Q: An arginine sits just ahead of a leucine, a phenylalanine and a proline in a loop of the target, recombination protein RecR from Sphingopyxis alaskensis. What does a nanobody need to fit this protein?

The target is: MVSTEIEALVQQLARLPGLGPRSARRAVLHLMKKRESAFAPLLAALQTVSERLVTCTTCGNIDTHDPCAICADPRRDARSLCVVEEVSDLWALDKSRLFPGKYHVLGGRLSALEGVRPQDLSIDALVTRVAAGGIDEVVLAMNATLEGQTTAHYLAERLEGYPVRLTQLAHGLPVGGELDYLDEGTLAQALRARRPVG

The starting nanobody is: EVQLVESGGGLVQPGGSLTLSCAASGFPFRFGAFAWYRQAPGKKRELVAYIGWDGEGKYMKSVKGRFTISRDNAKNSVYLQMNSLRAEDTAVYYCAAGMGNGIGAYWGQGTLVTVSS

Predicted structure:
């Protein structure tokens, strides 16, 4: 038997992906036992992110700054642009530090079934970025799905005629976010195997 | 023309140390990603360590804590410091590189490391 407030916290945590009711309850018990070392720092971090969270107006990344840390990084190669479906793909790819360029997040993929059309994605913004010049290569890093490949094909058509080298990963990103430091060889193989779209 | 030239291989006793070097030329080194691979006789070439454009190194589990990859952008060189060497580290070590194209677009000729009593 627990108070209404503790139960509500457990219920909110249990709604998170990958966290079931048992894990949520264990997490809450841990926080209650470790108020100063775990609970207070977690609460402060949640508040800070919640207050500062923004979508980067340049690339569609989610960060606490606009432009985001990637767009603002002068060490990166501004001439190379990697296009991904979702922010999670960006984070997984950039974790390896293999790609030294910048990113563009579409916010999804084309889907006739779900009614996702080109205007529902950040495609016009991508074309505008390419048209502004200074980009030599666009790497399409779509997921290894039919919708990801359809989206890649559509982007290739929209970017036709611009002076950019358009490439894509040979088979797209693995579903499920399997890009950790032990998977760098797999990511390096995918980047090495990328090819011109056309 | 892109060239990668390894050096520093040789015969060393178990527990010993070696430093491998890879001198790179013919591309913008600053944006390159580099890796050391190794291939023992009869085995597949395997990734040992890599270093991204930002200078952070990553390692396969069996060498973590014993090997250190580093880069010197001023000298266009990548290094692998190998400590606490074991017999199973015996292999031909290859330097590999890429720039935005992934690692493995360019390869060196390899340098032999033999760990033997």
């Amino acid at each position: 038997m627990v108070s209404t407030e503790i139960e509500a916290l457990v219920q909110q945590l249990a709604r998170l992906p990958g966290l079931g009711p048992r894990s949520a309850r264990r997490a809450v018990l841990h926080l209650m036992k470790k108020r100063e070392s775990a609970f207070a720092p977690l609460l402060a971090a949640l508040q800070t992110v919640s207050e500062r969270l923004v979508t980067c107006t340049t690339c569609g990344n989610i960060d606490t700054h606009d432009p985001c840390a990637i767009c603002a990084d002068p060490r990166r190669d501004a001439r190379s642009l990697c296009v991904v479906e979702e922010v999670s793909d960006l984070w997984a790819l950039d974790k390896s530090r293999l790609f030294p360029g910048k990113y563009h997040v579409l916010g999804g993929r084309l889907s006739a079934l779900e009614g996702v059309r080109p205007q529902d994605l950040s495609i016009d913004a991508l074309v505008t970025r390419v048209a502004a010049g200074g980009i030599d290569e666009v790497v399409l890093a779509m997921n290894a799905t039919l919708e990801g490949q359809t989206t890649a094909h559509y982007l290739a058509e929209r970017l036709e005629g611009y002076p950019v080298r358009l490439t894509q990963l040979a088979h797209g990103l693995p579903v499920g976010g399997e890009l950790d430091y032990l998977d760098e060889g797999t990511l390096a193989q995918a980047l090495r195997a990328r090819r011109p779209v056309g | 023309e892109v060239q990668l030239v390894e050096s520093g291989g040789g015969l060393v006793q178990p527990g010993g140390s070696l430093t491998l070097s890879c001198a790179a030329s013919g591309f913008p080194f600053r944006f390159g990603a580099f890796a050391w691979y190794r291939q023992a006789p009869g085995k597949k070439r395997e990734l040992v360590a890599y270093i991204g454009w930002d200078g952070e190194g990553k390692y396969m589990k069996s060498v973590k804590g014993r090997f250190t990859i580093s880069r010197d952008n001023a000298k266009n060189s990548v290094y692998l410091q190998m400590n606490s060497l074991r017999a199973e580290d015996t292999a031909v070590y290859y330097c590999a590189a890429g720039m935005g194209n992934g690692i493995g677009a360019y390869w060196g000729q390899g340098t032999l490391v033999t760990v033997s009593s």

A: Every structure here is a prediction, and every statement about binding is drawn from those models rather than from measurement. Nanobody residues are numbered sequentially along the chain. The starting design is the first running best, though it has no reliable placement on RecR.

Q: What does G100F, in the binder's CDR3, do?

A: The modelled interaction probably gets weaker. A large ring replaces a flexible glycine, but neither version settles on the target, so there are no contacts to explain the result. The mutation is not kept.

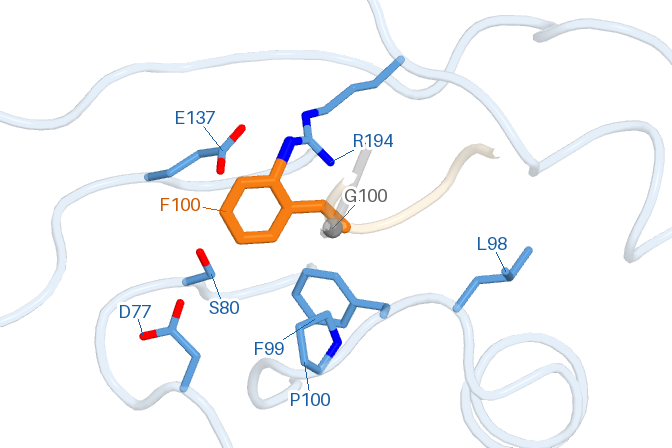
G100F is shown near target Leu98, Phe99 and Pro100, with the old side chain in gray, the new one in orange and target residues in blue. In every panel, a dashed line is a polar contact in that particular model; the text goes by what most predictions agree on, which may be fewer bonds.

Q: And A33M, in CDR1?

A: It weakens the modelled interaction. Methionine needs more room than alanine, but with both placements uncertain, crowding is only a guess. The binder keeps Ala33.

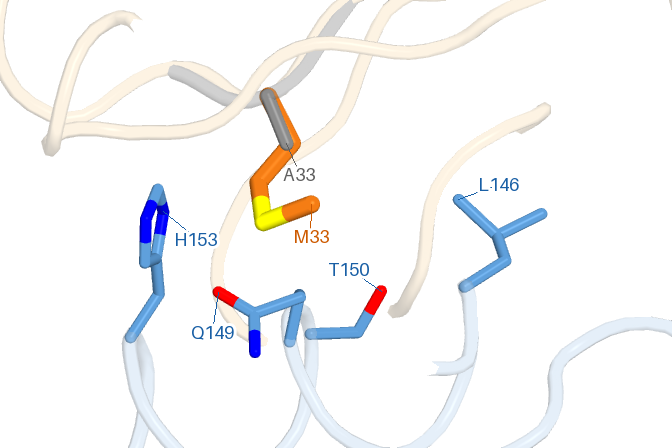
A33M appears with target Leu146, Gln149 and His153, the old binder overlaid on the new pose.

Q: How does W53V, in CDR2, fare?

A: The modelled interaction gets weaker, so the binder retains Trp53. Valine offers much less surface than tryptophan, though neither design docks clearly enough to show what is lost.

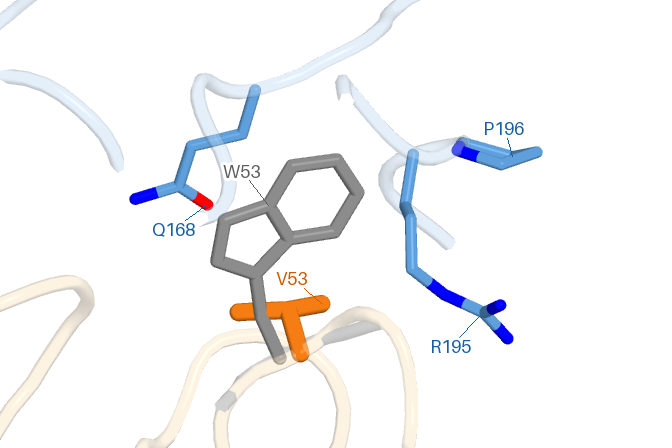
W53V appears with target Gln168, Arg195 and Pro196, the old binder overlaid on the new pose.

Q: What about M99S+G100F, in CDR3?

A: This pair also gives a weaker modelled interaction. The placement remains unresolved, leaving no structural explanation, and the starting design is still the running best.

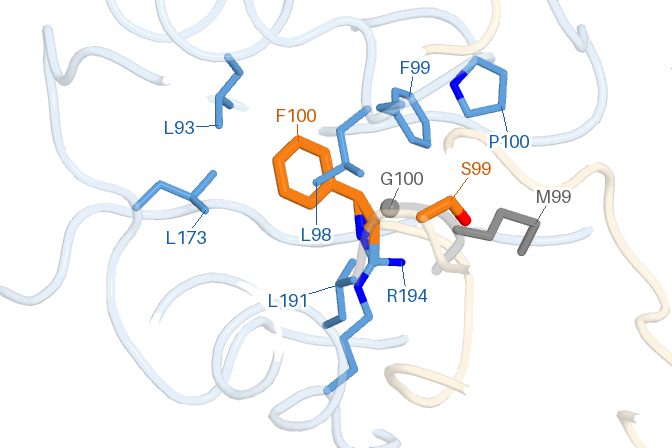
M99S+G100F appears with target Phe99, Pro100 and Leu191, the old binder overlaid on the new pose.

Q: What comes of G98I+G102P, in the same loop?

A: The modelled interaction gets stronger, and the binder now takes a well-defined position. Its Ile98 rests against target Leu98, Ala188, Leu191 and Arg192, a largely nonpolar patch suited to a branched hydrocarbon. Binder Pro102 makes no consistent contact, though replacing two glycines may stiffen the loop. The trial does not separate the mutations, and both enter the running best.

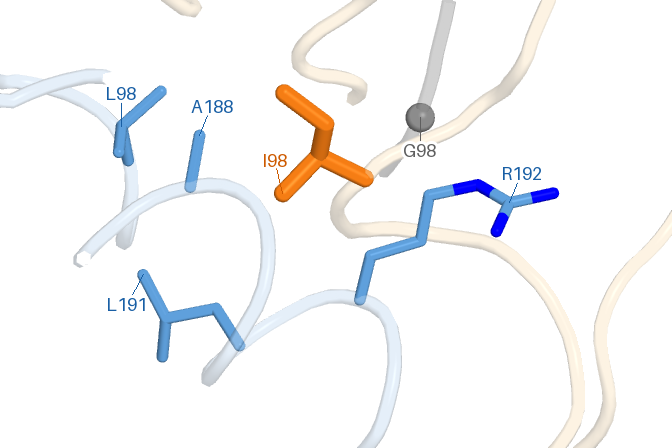
G98I is shown with target Leu98, Ala188, Leu191 and Arg192.

Q: What happens with F31D, in CDR1?

A: The modelled interaction becomes far weaker. Binder Phe31 lies against target Arg76, Asp77 and Pro100, whereas the aspartate version has no dependable placement. Losing the ring and putting a negative charge near target Asp77 may both matter. The phenylalanine stays.

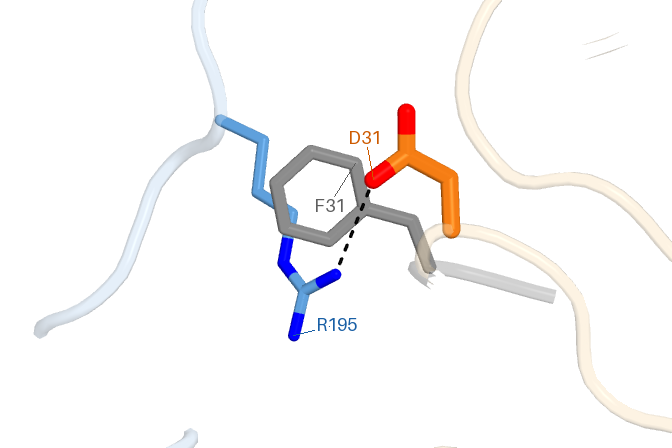
F31D appears with target Arg195, the old binder overlaid on the new pose.

Q: And F31D+I98R, across CDR1 and CDR3?

A: Together they greatly weaken the modelled interaction, and neither is kept. Besides removing the Phe31 ring, the pair puts a charge where binder Ile98 meets target leucines, and the docking becomes uncertain. F31D already does comparable harm alone, so the arginine's share is unknown.

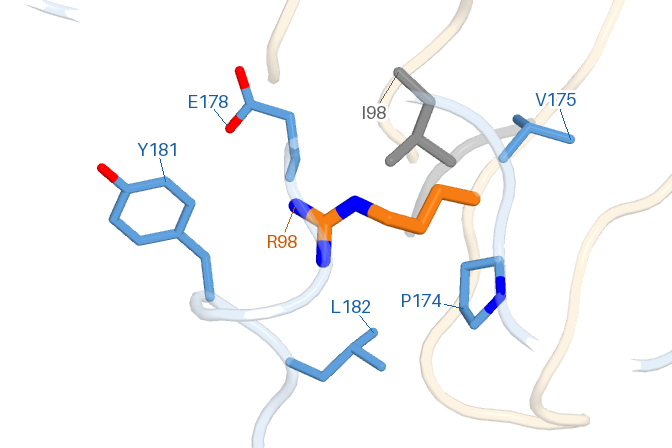
I98R appears with target Glu178, Tyr181 and Leu182, the old binder overlaid on the new pose.

Q: How about I98K+M99R, in CDR3?

A: The modelled interaction is much weaker. In the running best, Ile98 covers its nonpolar patch while binder Met99 touches target Phe99, Pro100, Leu191 and Arg194. The mutant has no settled position, plausibly because two positive charges suit neither that greasy surface nor the arginines beside it. The pair is dropped.

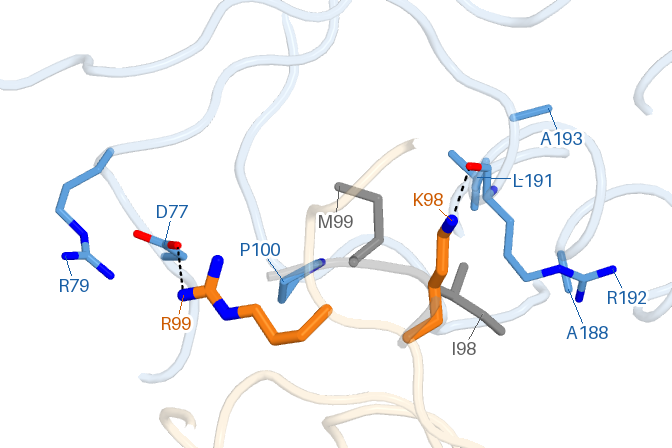
I98K+M99R is shown with target Pro100, Ala188, Leu191 and Arg192.

Q: What does F31H do in CDR1?

A: It leaves the modelled interaction far weaker, with no reliable placement, and is set aside. Histidine is a ring too, but smaller and more polar. Taken with F31D, this suggests that target Pro100 and the carbon portions of Arg76 and Asp77 prefer a nonpolar face.

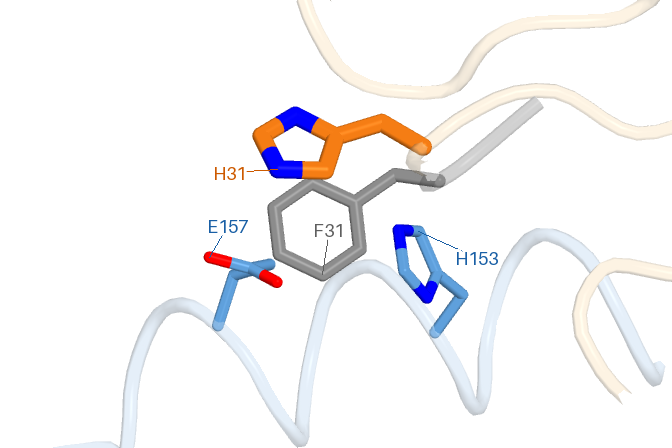
F31H appears with target His153 and Glu157, the old binder overlaid on the new pose.

Q: And W53M, in CDR2?

A: The modelled interaction weakens sharply. Binder Trp53 nestles against target Arg75, Arg76, Arg97 and Pro100, hydrogen-bonding to the backbone of target Arg97 and Phe99. With methionine, the binder loses its defined position. A flexible chain presumably cannot replace the broad indole ring and its hydrogen-bond donor, so tryptophan stays.

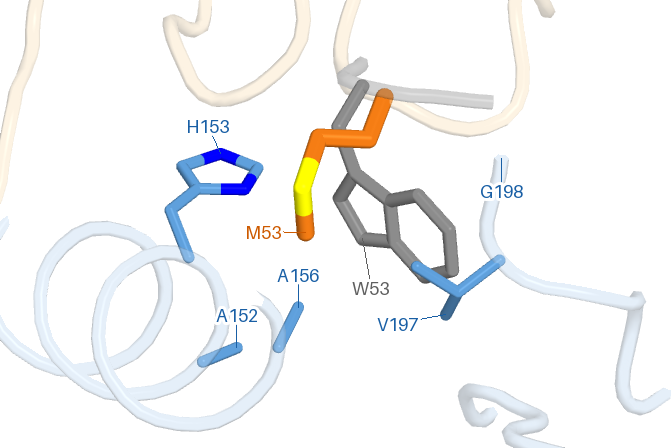
W53M appears with target Ala152, His153 and Ala156, the old binder overlaid on the new pose.

Q: What follows from P28T+W53P, in CDR1 and CDR2?

A: A far weaker modelled interaction follows, with uncertain docking, and the running best is unchanged. Binder Pro28 only grazes target Arg79, while proline at 53 removes both the indole and a backbone NH. The other Trp53 substitutions make that the likelier cause, but this trial cannot isolate it.

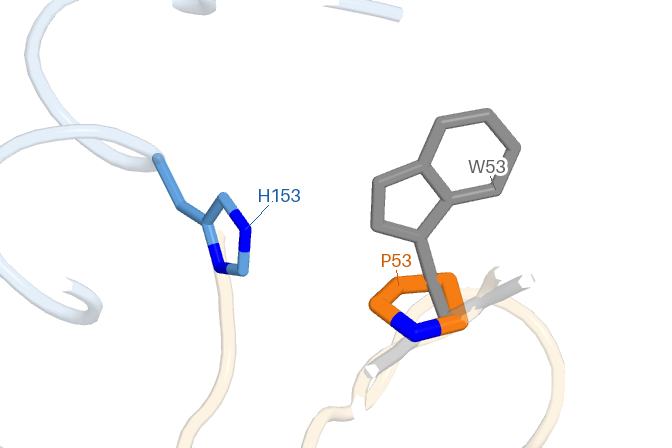
W53P appears with target His153, the old binder overlaid on the new pose.

Q: What does G100F do in CDR3 of the present running best?

A: It makes the modelled interaction far stronger and is carried forward. Binder Gly100 has no lasting contact, whereas Phe100 presses on target Leu98, Phe99 and Pro100, a hydrophobic stretch that suits an aromatic ring. The binder shifts: its Glu56 gains a salt bridge with target Arg97, and its Asn101 backbone bonds to target Glu137. Binder Ile98 trades target Ala188 and Arg192 for Leu187, and binder Tyr50 leaves target Glu184.

The same mutation probably hurts the starting design, so its benefit appears to depend on G98I+G102P, which may hold the loop where the ring can be useful.

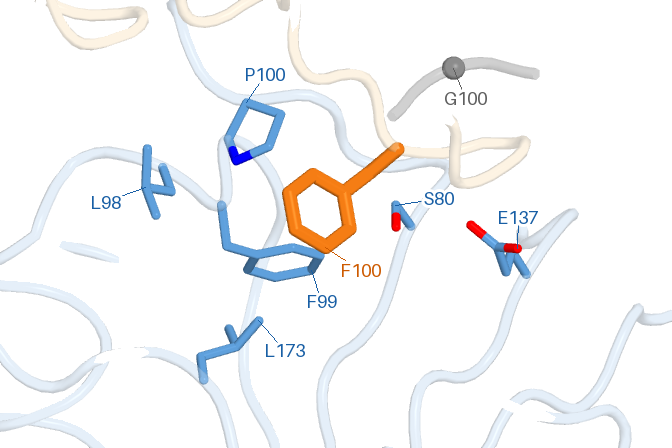
G100F is shown with target Leu98, Phe99, Pro100 and Glu137.

Q: How does W53Y+A105L, in CDR2 and CDR3, turn out?

A: The modelled interaction gets much weaker. Binder Tyr53 keeps tryptophan's neighbors and hydrogen-bonds to target Arg76, but lacks the bonds to the backbone of target Arg97 and Phe99. Where binder Ala105 just brushes target Leu191, Leu105 meets target Ala190 and bonds through its backbone to Glu184.

The binder moves, gaining framework contacts but losing its Asp54 salt bridge to target Arg97 and its Tyr50 bond to target Ser96. Those losses seem to outweigh the gains. Either mutation could be responsible, and neither is kept.

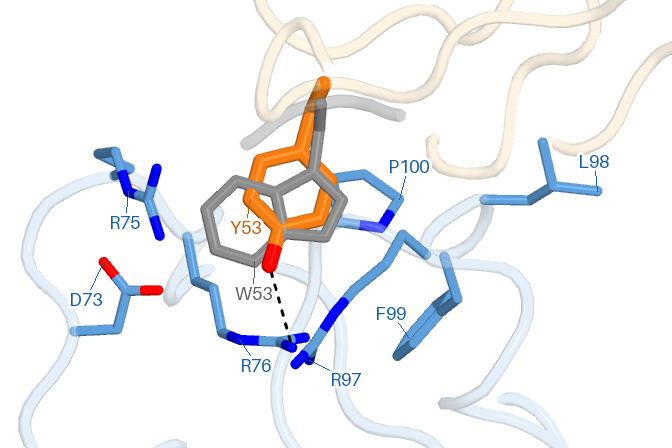
W53Y is shown with target Arg75, Arg76, Arg97, Phe99 and Pro100.

Q: What about K58M, in CDR2?

A: The modelled interaction strengthens, and Met58 joins the running best. Binder Lys58 hydrogen-bonds to the backbone of target Lys95 and leans on Leu179. Methionine only skims those residues and target Arg97, while binder Glu56 gains packing against that arginine. These contacts do not readily explain the gain, though removing a positive charge near target Lys95 and Arg97 may ease repulsion.

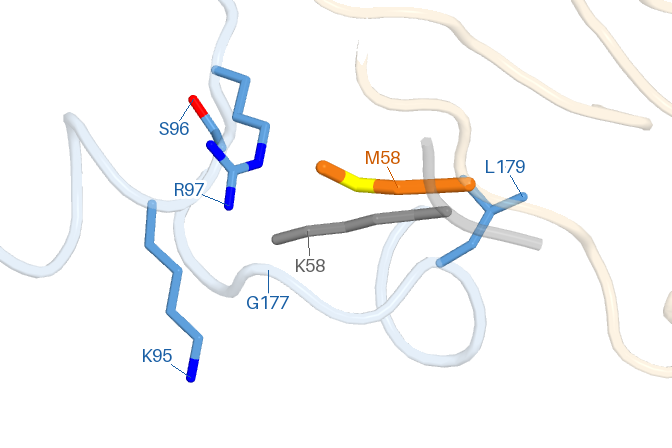
K58M is shown with target Lys95, Arg97 and Leu179.

Q: And F100V+P102W, in CDR3?

A: That pair makes the modelled interaction far weaker and is dropped. In the running best, binder Phe100 reaches target Phe99, Pro100 and Leu173. Valine loses Leu173, while its backbone bonds to target Arg194. Binder Trp102 touches target Arg165, as proline does. The binder shifts, and despite some new contacts, its Leu47 and Tyr50 lose target Leu182, with Tyr50 also leaving Leu179. Less bulk at 100, more bulk at 102, or both may be the cause.

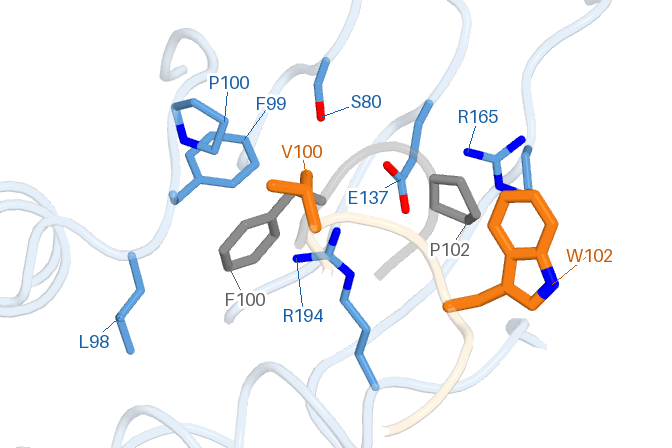
F100V+P102W is shown with target Phe99, Pro100, Arg165 and Arg194.

Q: Which design is best overall?

A: The one carrying K58M+G98I+G100F+G102P, which has a confidently predicted interface and a far stronger modelled interaction than the start.

Its sequence is: EVQLVESGGGLVQPGGSLTLSCAASGFPFRFGAFAWYRQAPGKKRELVAYIGWDGEGMYMKSVKGRFTISRDNAKNSVYLQMNSLRAEDTAVYYCAAIMFNPIGAYWGQGTLVTVSS

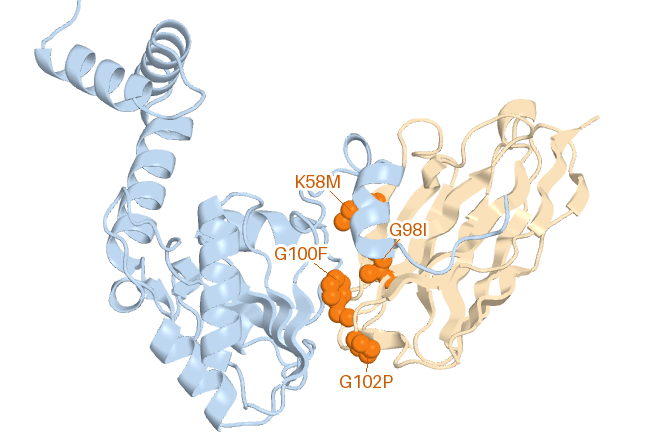
The whole complex is shown with the target in pale blue, the binder in pale orange and side chains that differ from the start as orange spheres.

Q: So what does this target want from a binder?

A: The predictions favor aromatic side chains around the target's Arg97 to Pro100 loop: phenylalanine at binder positions 31 and 100, and tryptophan at 53 for both packing and hydrogen bonding. Binder Phe100 is favored alongside Pro102 and Ile98, the latter covering target Leu187 and Leu191. Neutral methionine is preferred to lysine at 58.

The model also places binder Leu47 and Tyr50 on target Leu179 and Leu182, with salt bridges from binder Asp54 to target Arg97 and from binder Arg45 to target Glu184, though no trial varies these positions.

The predictions argue against polar residues at 31, replacing Trp53, and paired positive charges at 98 and 99. A mutation that disappoints in a poorly placed binder may still help once its neighbors change.